Client: The target is adenosylcobinamide kinase, from a member of the Oscillospiraceae.
Target sequence: MDLIIGGAFQGKLAYALETYGLTESDVCDLAVCDPAPGYRCYRHLEALSRREPDAGRYLPLFENAVVIARQVNGGIVPMDGEERAWREHYGLLLQKFARNAAHVTRIFCGLSEVLK
Starting binder, a nanobody: QVQLQESGGGLVQAGGSLRLSCTVSGRLASNAILGWFRQAAGKGREFVAAMLWSAGITYHTDSVKGRFTISKDSAKNTMYLQMNSLKPEDTAVYYCAHVDGFNGKDWKQGFDNWGQGTQVTVSS

This is the structural model for those sequences.
């Protein structure tokens, strides 16, 4: 599994498509569909995390794929307790995915930084 | 090697129910997919349902959605296919199948380990 992280609108999908030689038909968008086998890339891991209490159980599905995830920091903007709790849980999920990834790349303003 | 044994087939009247079992001997990988396929006389083998074993995530073909339910008993290492509201068109040999992690959109065609099959016959 390879993991691509970064903020919203940082160019994560474009980087993945170019780097792995993918088309949009190779991508499963977890925000709009249930996870299925056979995709080379899965995007919006944060959307799966919002609807699946144990999204970590999906790791076997992603074993040979590229996973695109939004990096979300707690922060400056006030948020309710449910949103803060979700962000904390999602942060732990990202740590689990990063530990299981062979490569981790962060995208910022369209530029890539190899973390692992 | 993982071995698969189907049971629970038989003759049933239209509108009836059957539950098929697939007993797995051997250890399944964490990314294992188990599936049910069927083959009617003179037809090719067709996908019915599948499960990502560790996560319990299920997939069904449209023609059986709402009538058939795939499930498992992890303690017994057994997968089930509950078939309700059976029709004569469901008459076929039903196969249990297995693959350890498949890459590609054609994953339903990547199963490489098969049981012997169990006959289901639905009379009108």
């Amino acid at each position: 599994m390879d993991l691509i992280i970064g903020g919203a609108f940082q160019g994560k999908l474009a980087y993945a498509l170019e780097t792995y030689g993918l088309t949009e038909s190779d991508v499963c968008d977890l925000a709009v569909c249930d996870p299925a086998p056979g995709y080379r890339c899965y995007r919006h891991l944060e959307a799966l995390s919002r609807r699946e209490p144990d999204a970590g159980r999906y790791l076997p599905l992603f074993e040979n794929a590229v996973v695109i995830a939004r990096q979300v920091n707690g922060g400056i903007v006030p948020m309710d307790g449910e949103e803060r709790a979700w962000r904390e849980h999602y942060g732990l999920l990202l740590q689990k995915f990063a530990r299981n990834a062979a490569h981790v790349t962060r995208i910022f303003c369209g530029l890539s930084e190899v973390l692992k | 090697q993982v071995q698969l044994q189907e049971s629970g087939g038989g003759l049933v009247q239209a509108g009836g129910s059957l539950r098929l079992s697939c007993t797995v001997s051997g250890r399944l990988a964490s990314n294992a997919i188990l599936g049910w396929f069927r083959q009617a006389a003179g037809k090719g083998r067709e996908f019915v349902a599948a499960m990502l074993w560790s996560a319990g995530i299920t997939y069904h073909t449209d023609s059986v959605k709402g009538r058939f339910t795939i499930s498992k008993d992890s303690a017994k290492n057994t997968m089930y296919l509950q078939m309700n509201s059976l029709k004569p068109e469901d008459t076929a040999v039903y196969y249990c199948a297995h693959v350890d992690g498949f890459n590609g959109k054609d994953w339903k065609q990547g199963f490489d380990n098969w049981g012997q099959g169990t006959q289901v016959t639905v009379s009108s």
Every structure and every binding outcome discussed here is computed by structure prediction; none has been measured.

Client: Counting residues straight along each chain, the first step is I33F/F102V, with residue 33 in CDR1 and residue 102 in CDR3. If we swap in this variant, does the binder hold onto the target any differently?

Consultant: The starting design has no settled predicted pose, so there are no reliable contacts for the old Ile33 and Phe102. The variant is predicted to hold on far better, and it becomes the baseline. Phe33 and Val102 both now rest against Pro37, in a loop of the target. An aromatic ring suits a proline surface, which may be part of the reason, but the two substitutions arrive together and neither can be credited alone.

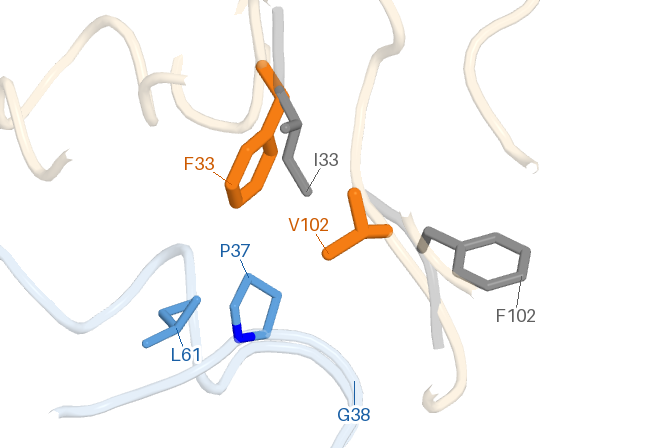
Close-up of I33F/F102V with target residues Pro37, Gly38 and Leu61; old side chains are gray, new ones orange and the target's residues blue. Dashes in these pictures mark polar contacts in a single prediction; a bond that most other predictions lack is treated as absent in the text.

Client: Take F33P on that baseline. It removes the ring that sits on the target's Pro37. Would you estimate that it improves, impairs or maintains binding?

Consultant: It likely impairs binding, and by a large margin in the prediction. The baseline stays. With Pro33 the model no longer settles on a way to dock, so no new contacts can be read. This is a lone substitution, so the loss belongs to it. Proline is smaller, has no aromatic ring and stiffens the backbone, any of which could be to blame.

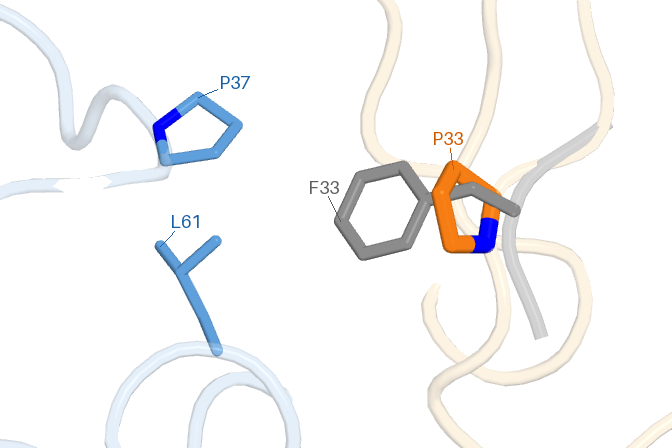
Close-up of F33P, laid onto the earlier design's pose, with target residues Pro37 and Leu61.

Client: In CDR2, G56T/I57V changes two neighbors. Gly56 has no lasting contact with the target, while Ile57 lies against the target's Tyr58. Does this pair make the binder stick better?

Consultant: No, predicted binding becomes far worse, and the baseline is unchanged. The docked arrangement is lost, so neither Thr56 nor Val57 has a dependable contact to report. Val is smaller than Ile and may cover Tyr58 less well, but Thr also adds bulk where Gly had none. The step can't separate the two.

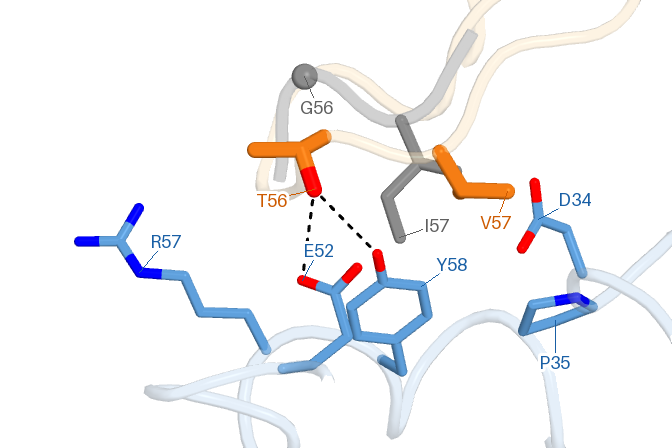
Close-up of G56T/I57V with target residues Asp34, Pro35, Glu52, Arg57 and Tyr58.

Client: Y59W is also in CDR2, where Tyr59 packs against the target's Pro37. What is its effect on the affinity of the binder for the target?

Consultant: Predicted affinity increases, a plain gain, and Y59W joins the baseline. Trp59 keeps Pro37, adds Leu61, and its side chain hydrogen-bonds to the backbone of Pro35. Leu52 of the binder also comes to rest on Leu61. The likely reason is that Trp offers a larger aromatic surface while still being able to hydrogen-bond.

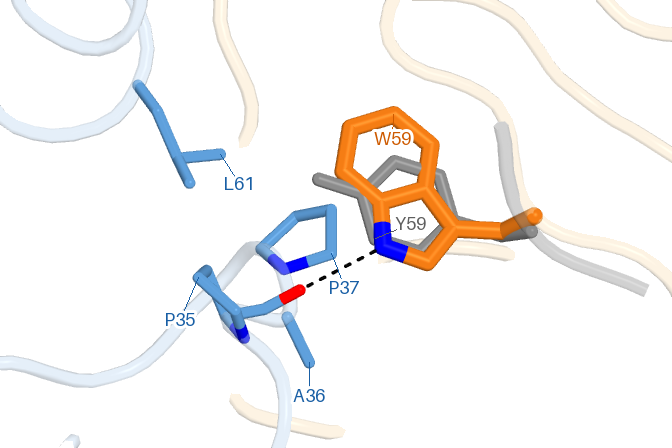
Close-up of Y59W with target residues Pro35, Ala36, Pro37 and Leu61.

Client: That brings up L52V. Leu52, in CDR2, packs on Pro60 and Leu61 of a target helix. Is the variant a stronger or weaker binder than the baseline?

Consultant: Weaker, and by a wide margin in the prediction, so Leu52 stays. The model finds no stable docking for the variant, leaving no Val52 contacts to describe. Val is just as greasy but shorter, so it may not fill the space against the helix. Nothing else changes here, so the loss is down to this one residue.

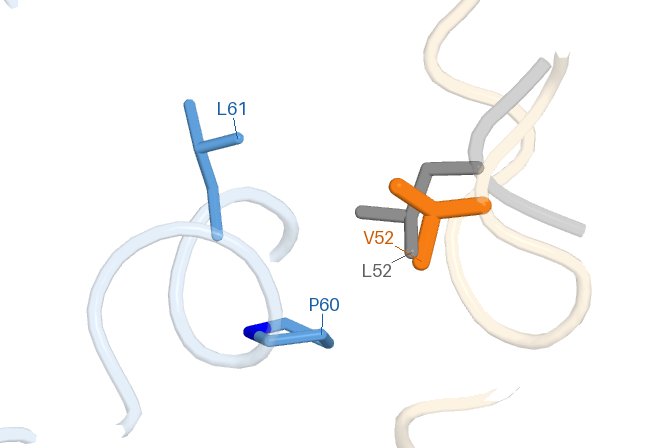
Close-up of L52V with target residues Pro60 and Leu61.

Client: Now W59Y/V102F. Trp59 touches Pro37 and Leu61 and hydrogen-bonds to the backbone of Pro35; Val102 rests on Pro37. Gain, loss or no change?

Consultant: A predicted loss, clear but not among the largest. The baseline is kept. Tyr59 and Phe102 both still sit on Pro37, but residue 59 gives up Leu61 and the hydrogen bond at Pro35. That lost contact probably matters, although this pair alone can't show whether Phe102 also contributes.

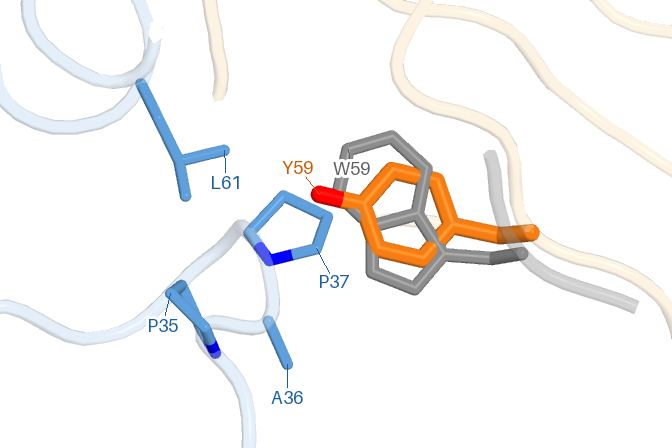
Close-up of W59Y with target residues Pro35, Ala36, Pro37 and Leu61.

Client: Consider G56P/K105Y. Gly56 makes only slight contact with the target's Arg57. Lys105, in CDR3, packs on Tyr39 and its side chain hydrogen-bonds to the backbone of Ser25. Does the binder hold on any differently?

Consultant: Yes, it is predicted to lose hold badly, and the baseline stands. No consistent docking survives, so the new residues have no contacts worth quoting. Tyr lacks the long, charged chain of Lys, and Pro could stiffen the CDR2 loop. Either might be responsible.

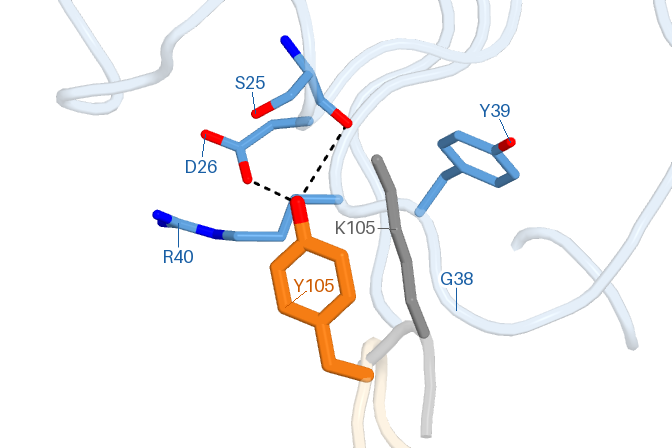
Close-up of K105Y with target residues Ser25, Asp26, Gly38, Tyr39 and Arg40.

Client: A55T/W59E puts an acid where Trp59 meets Pro35, Pro37 and Leu61. Ala55 packs on the target's Arg57 and hydrogen-bonds to it through its own backbone. Improves, impairs or maintains?

Consultant: It likely maintains binding: the prediction is about level, and the baseline is not replaced. Thr55 keeps the backbone hydrogen bond but not the packing, and Glu59 keeps only Pro37. Lys105 loses Ser25 and Tyr39 but forms a backbone-to-backbone hydrogen bond with Gly38. Val102 gains a backbone hydrogen bond to Asn64, and Asn103 packs there too. These gains may offset the losses.

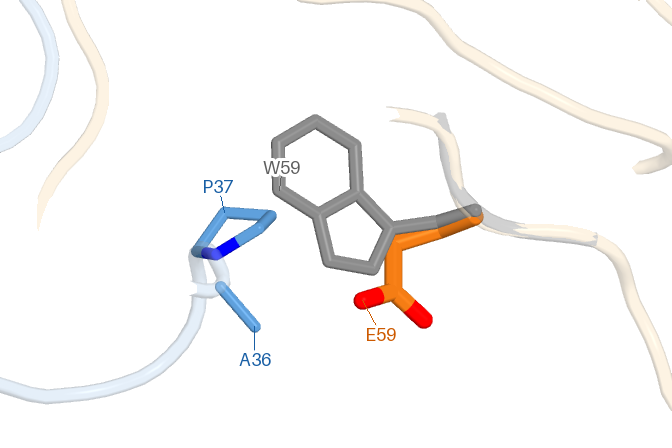
Close-up of W59E, with the old binder laid onto the new pose, and target residues Ala36 and Pro37.

Client: What about F33I/W107F? Phe33 in CDR1 and Trp107 in CDR3 both pack on the target's Pro37. Does this make the binder stick better?

Consultant: No, predicted binding is far worse, and the baseline holds. Ile33 and Phe107 still reach Pro37, and Trp59 adds Ala36. But Leu52 loses Leu61, and Lys105 loses both Ser25 and Tyr39. Both new side chains are smaller than the old ones, so they may support the interface less well. Which one matters more is not resolved.

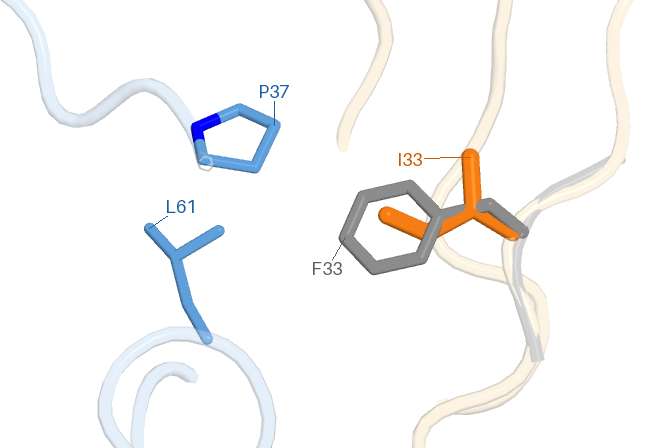
Close-up of F33I with target residues Pro37 and Leu61.

Client: With S30I/G56E, Ser30 in CDR1 has a slight contact with the target's Pro60, and Gly56 a slight one with Arg57. What is the effect on affinity?

Consultant: No discernible effect on predicted affinity, so the baseline remains. Ile30 packs more fully on Pro60, as a greasy side chain can, while Glu56 has no lasting contact. The extra packing appears to be worth little, or else Glu56 cancels it.

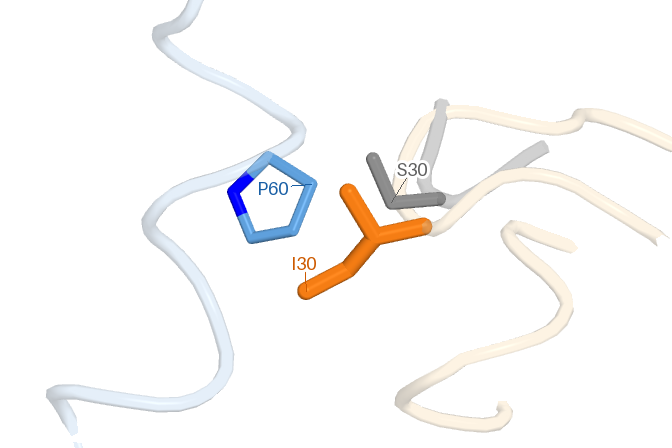
Close-up of S30I with target residue Pro60.

Client: V99R places a charged residue in CDR3, at a position where Val99 has no lasting contact with the target. Stronger or weaker than the baseline?

Consultant: Far stronger, according to the prediction, and V99R enters the baseline. Yet Arg99 doesn't touch the target either. Elsewhere, Trp59 adds Ala36, Val102 gains a backbone hydrogen bond to Asn64, and Lys105 hydrogen-bonds to Ser25. Against that, Phe33 leaves Pro37, Leu52 leaves Leu61, and Ala55 loses its backbone hydrogen bond to Arg57. The contacts don't explain so large a gain; an indirect effect within the binder is possible.

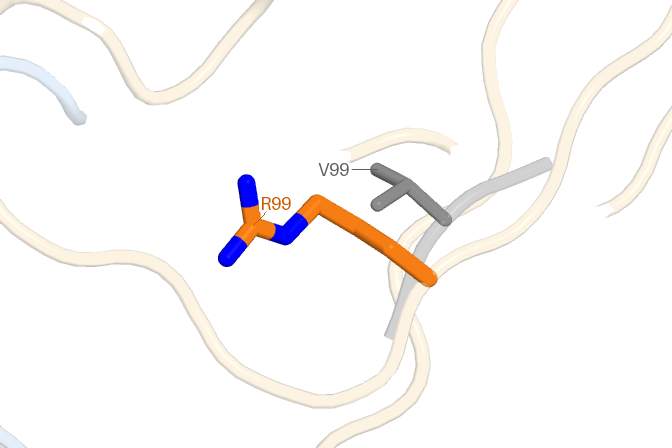
Close-up of V99R, with no target residue close enough to be drawn.

Client: On this baseline, G101A/W107Y changes two CDR3 positions. Gly101 grazes the target's Asn64, and Trp107 packs on Pro37 and Gly38. Gain, loss or no change?

Consultant: A large predicted loss, so the baseline is untouched. The variant has no reliable docked structure from which to read contacts. Tyr is aromatic but smaller than Trp, and may cover Pro37 and Gly38 less completely. Ala101 could also contribute.

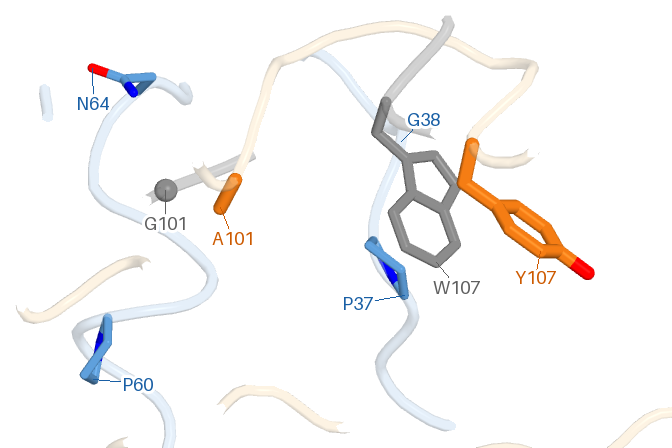
Close-up of G101A/W107Y with target residues Pro37, Gly38, Pro60 and Asn64.

Client: W59Y can also be tried alone. Trp59 now packs on Ala36, Pro37 and Leu61 and hydrogen-bonds to the backbone of Pro35. Does the binder hold on any differently?

Consultant: Yes, it is predicted to lose some hold, a plain loss, and Trp59 stays in the baseline. Tyr59 keeps only Pro37, and Lys105 loses its hydrogen bond to Ser25. The smaller ring probably leaves more of the target uncovered. With no partner substitution, the loss can be assigned to Tyr59.

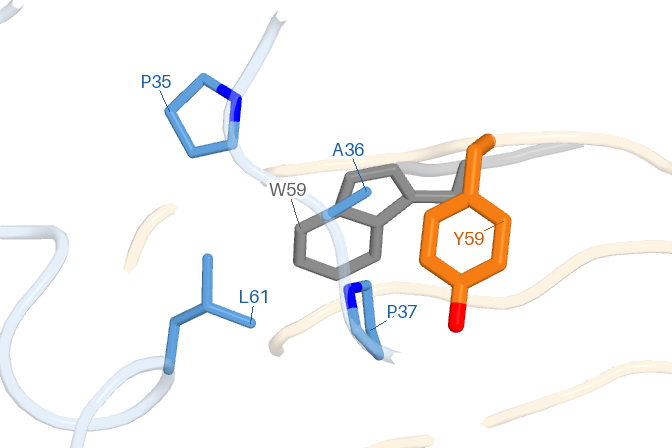
Close-up of W59Y with target residues Pro35, Ala36, Pro37 and Leu61.

Client: Then G104D/W107M. Gly104 has light contact with the target's Gly38, Tyr39 and Arg40, and Trp107 packs on Pro37 and Gly38. Would you estimate better, worse or unchanged binding?

Consultant: Likely much worse, as predicted, and the baseline carries on. The docking falls apart in the model, so Asp104 and Met107 have no trustworthy contacts. Met is greasy but lacks the broad aromatic face of Trp, a plausible cause, though Asp104 may share the blame.

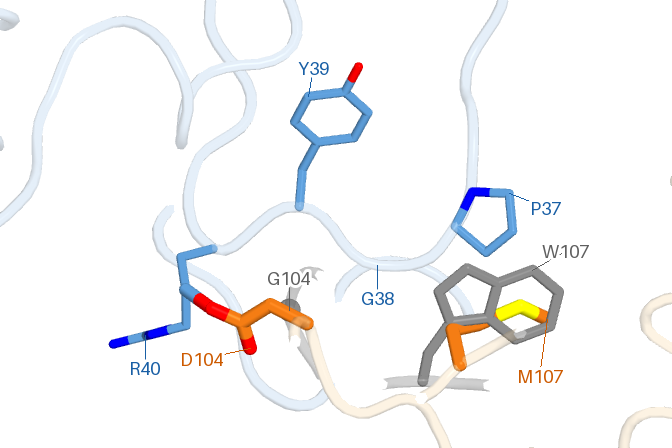
Close-up of G104D/W107M with target residues Pro37, Gly38, Tyr39 and Arg40.

Client: A55W/V102L enlarges two side chains. Ala55 packs on the target's Arg57; Val102 packs on Pro37 and hydrogen-bonds to Asn64 through its backbone. Does it stick better?

Consultant: No, the prediction is far worse, and the baseline is retained. Again there is no stable pose to examine. Extra bulk may not fit at one or both positions, with Trp55 the more drastic change, but the pair leaves that open.

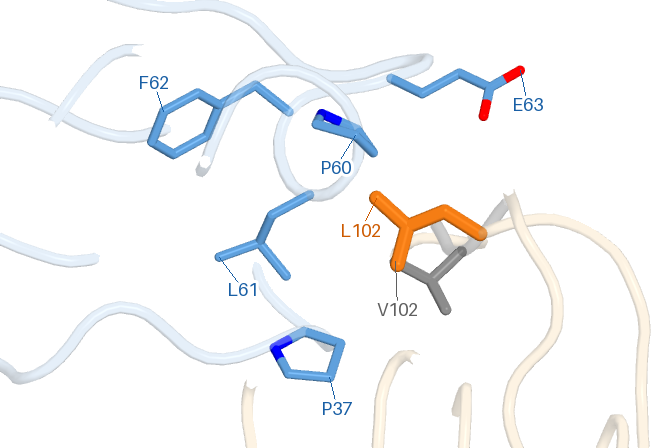
Close-up of V102L with target residues Pro37, Pro60, Leu61, Phe62 and Glu63.

Client: In S54D/G101S, Ser54 in CDR2 lightly touches the target's Pro60, and Gly101 lightly touches Asn64. What happens to affinity?

Consultant: Predicted affinity decreases sharply, and the baseline stays. Asp54 has no lasting contact, and Ser101 only brushes Glu63 and Asn64. Ala55 gains a backbone hydrogen bond to Arg57, but Asn31 no longer packs on Glu63, Phe33 leaves Leu61, and Lys105 loses its hydrogen bond to Ser25. Those losses fit the drop, without showing which substitution causes it.

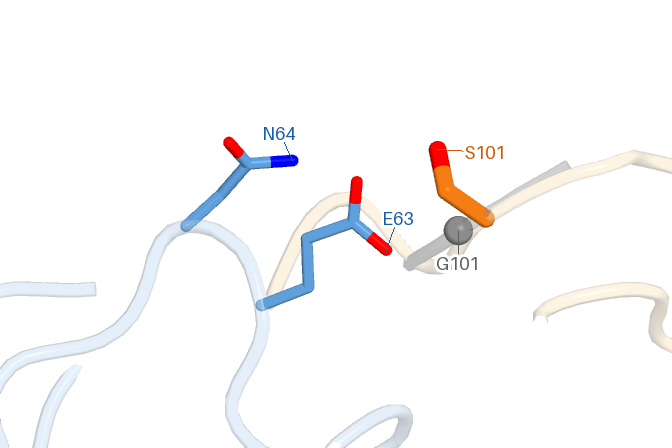
Close-up of G101S with target residues Glu63 and Asn64.

Client: Which design ends up as the overall best?

Consultant: The baseline set by V99R, which differs from the start by I33F, Y59W, V99R and F102V. It is predicted to bind far better than the starting design.
Best design: QVQLQESGGGLVQAGGSLRLSCTVSGRLASNAFLGWFRQAAGKGREFVAAMLWSAGITWHTDSVKGRFTISKDSAKNTMYLQMNSLKPEDTAVYYCAHRDGVNGKDWKQGFDNWGQGTQVTVSS

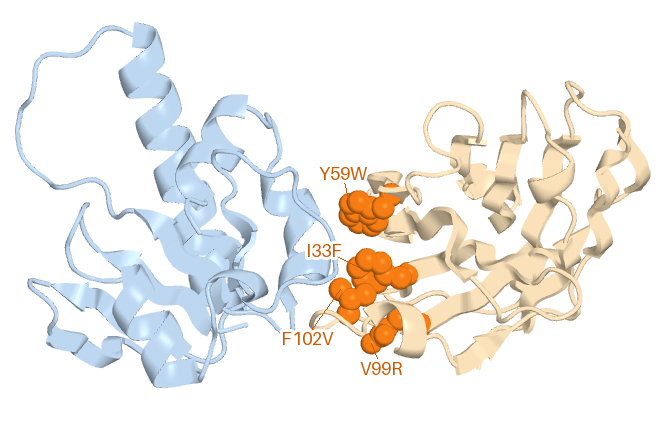
The whole complex, target pale blue and binder pale orange, with the side chains that differ from the start as orange spheres.

Client: So what does this target want from a binder?

Consultant: The predictions favor a broad, greasy, largely aromatic surface against the target's loop from Pro35 to Gly38 and the nearby helix residues Pro60 and Leu61. Trp59 is the best-supported choice there: Tyr is worse even alone, though Glu came out level alongside A55T, so Trp isn't strictly essential. At 107, Phe, Tyr and Met all fare far worse than Trp, each with a partner substitution. At 33, Phe is favored and Pro is clearly one to avoid; Ile looks poor, but was never tested alone. Leu52 should stay, since even Val costs a great deal.

Around this core, polar contacts help frame the site. Lys105 reaches Ser25, Asn31 hydrogen-bonds to Glu63, and Val102 pairs its backbone with Asn64 while packing on Pro37. Lys105 and Val102 are worth keeping, though their replacements were only tried in pairs, and Asn31 was never varied. Arg99 is strongly favored despite touching nothing on the target.

The predictions also advise caution with Gly101, Gly104 and bulk at Ala55, where changes appear only in losing pairs. Position 56 looks more forgiving: Glu is tolerated alongside S30I, while Thr and Pro appear only in pairs that fail.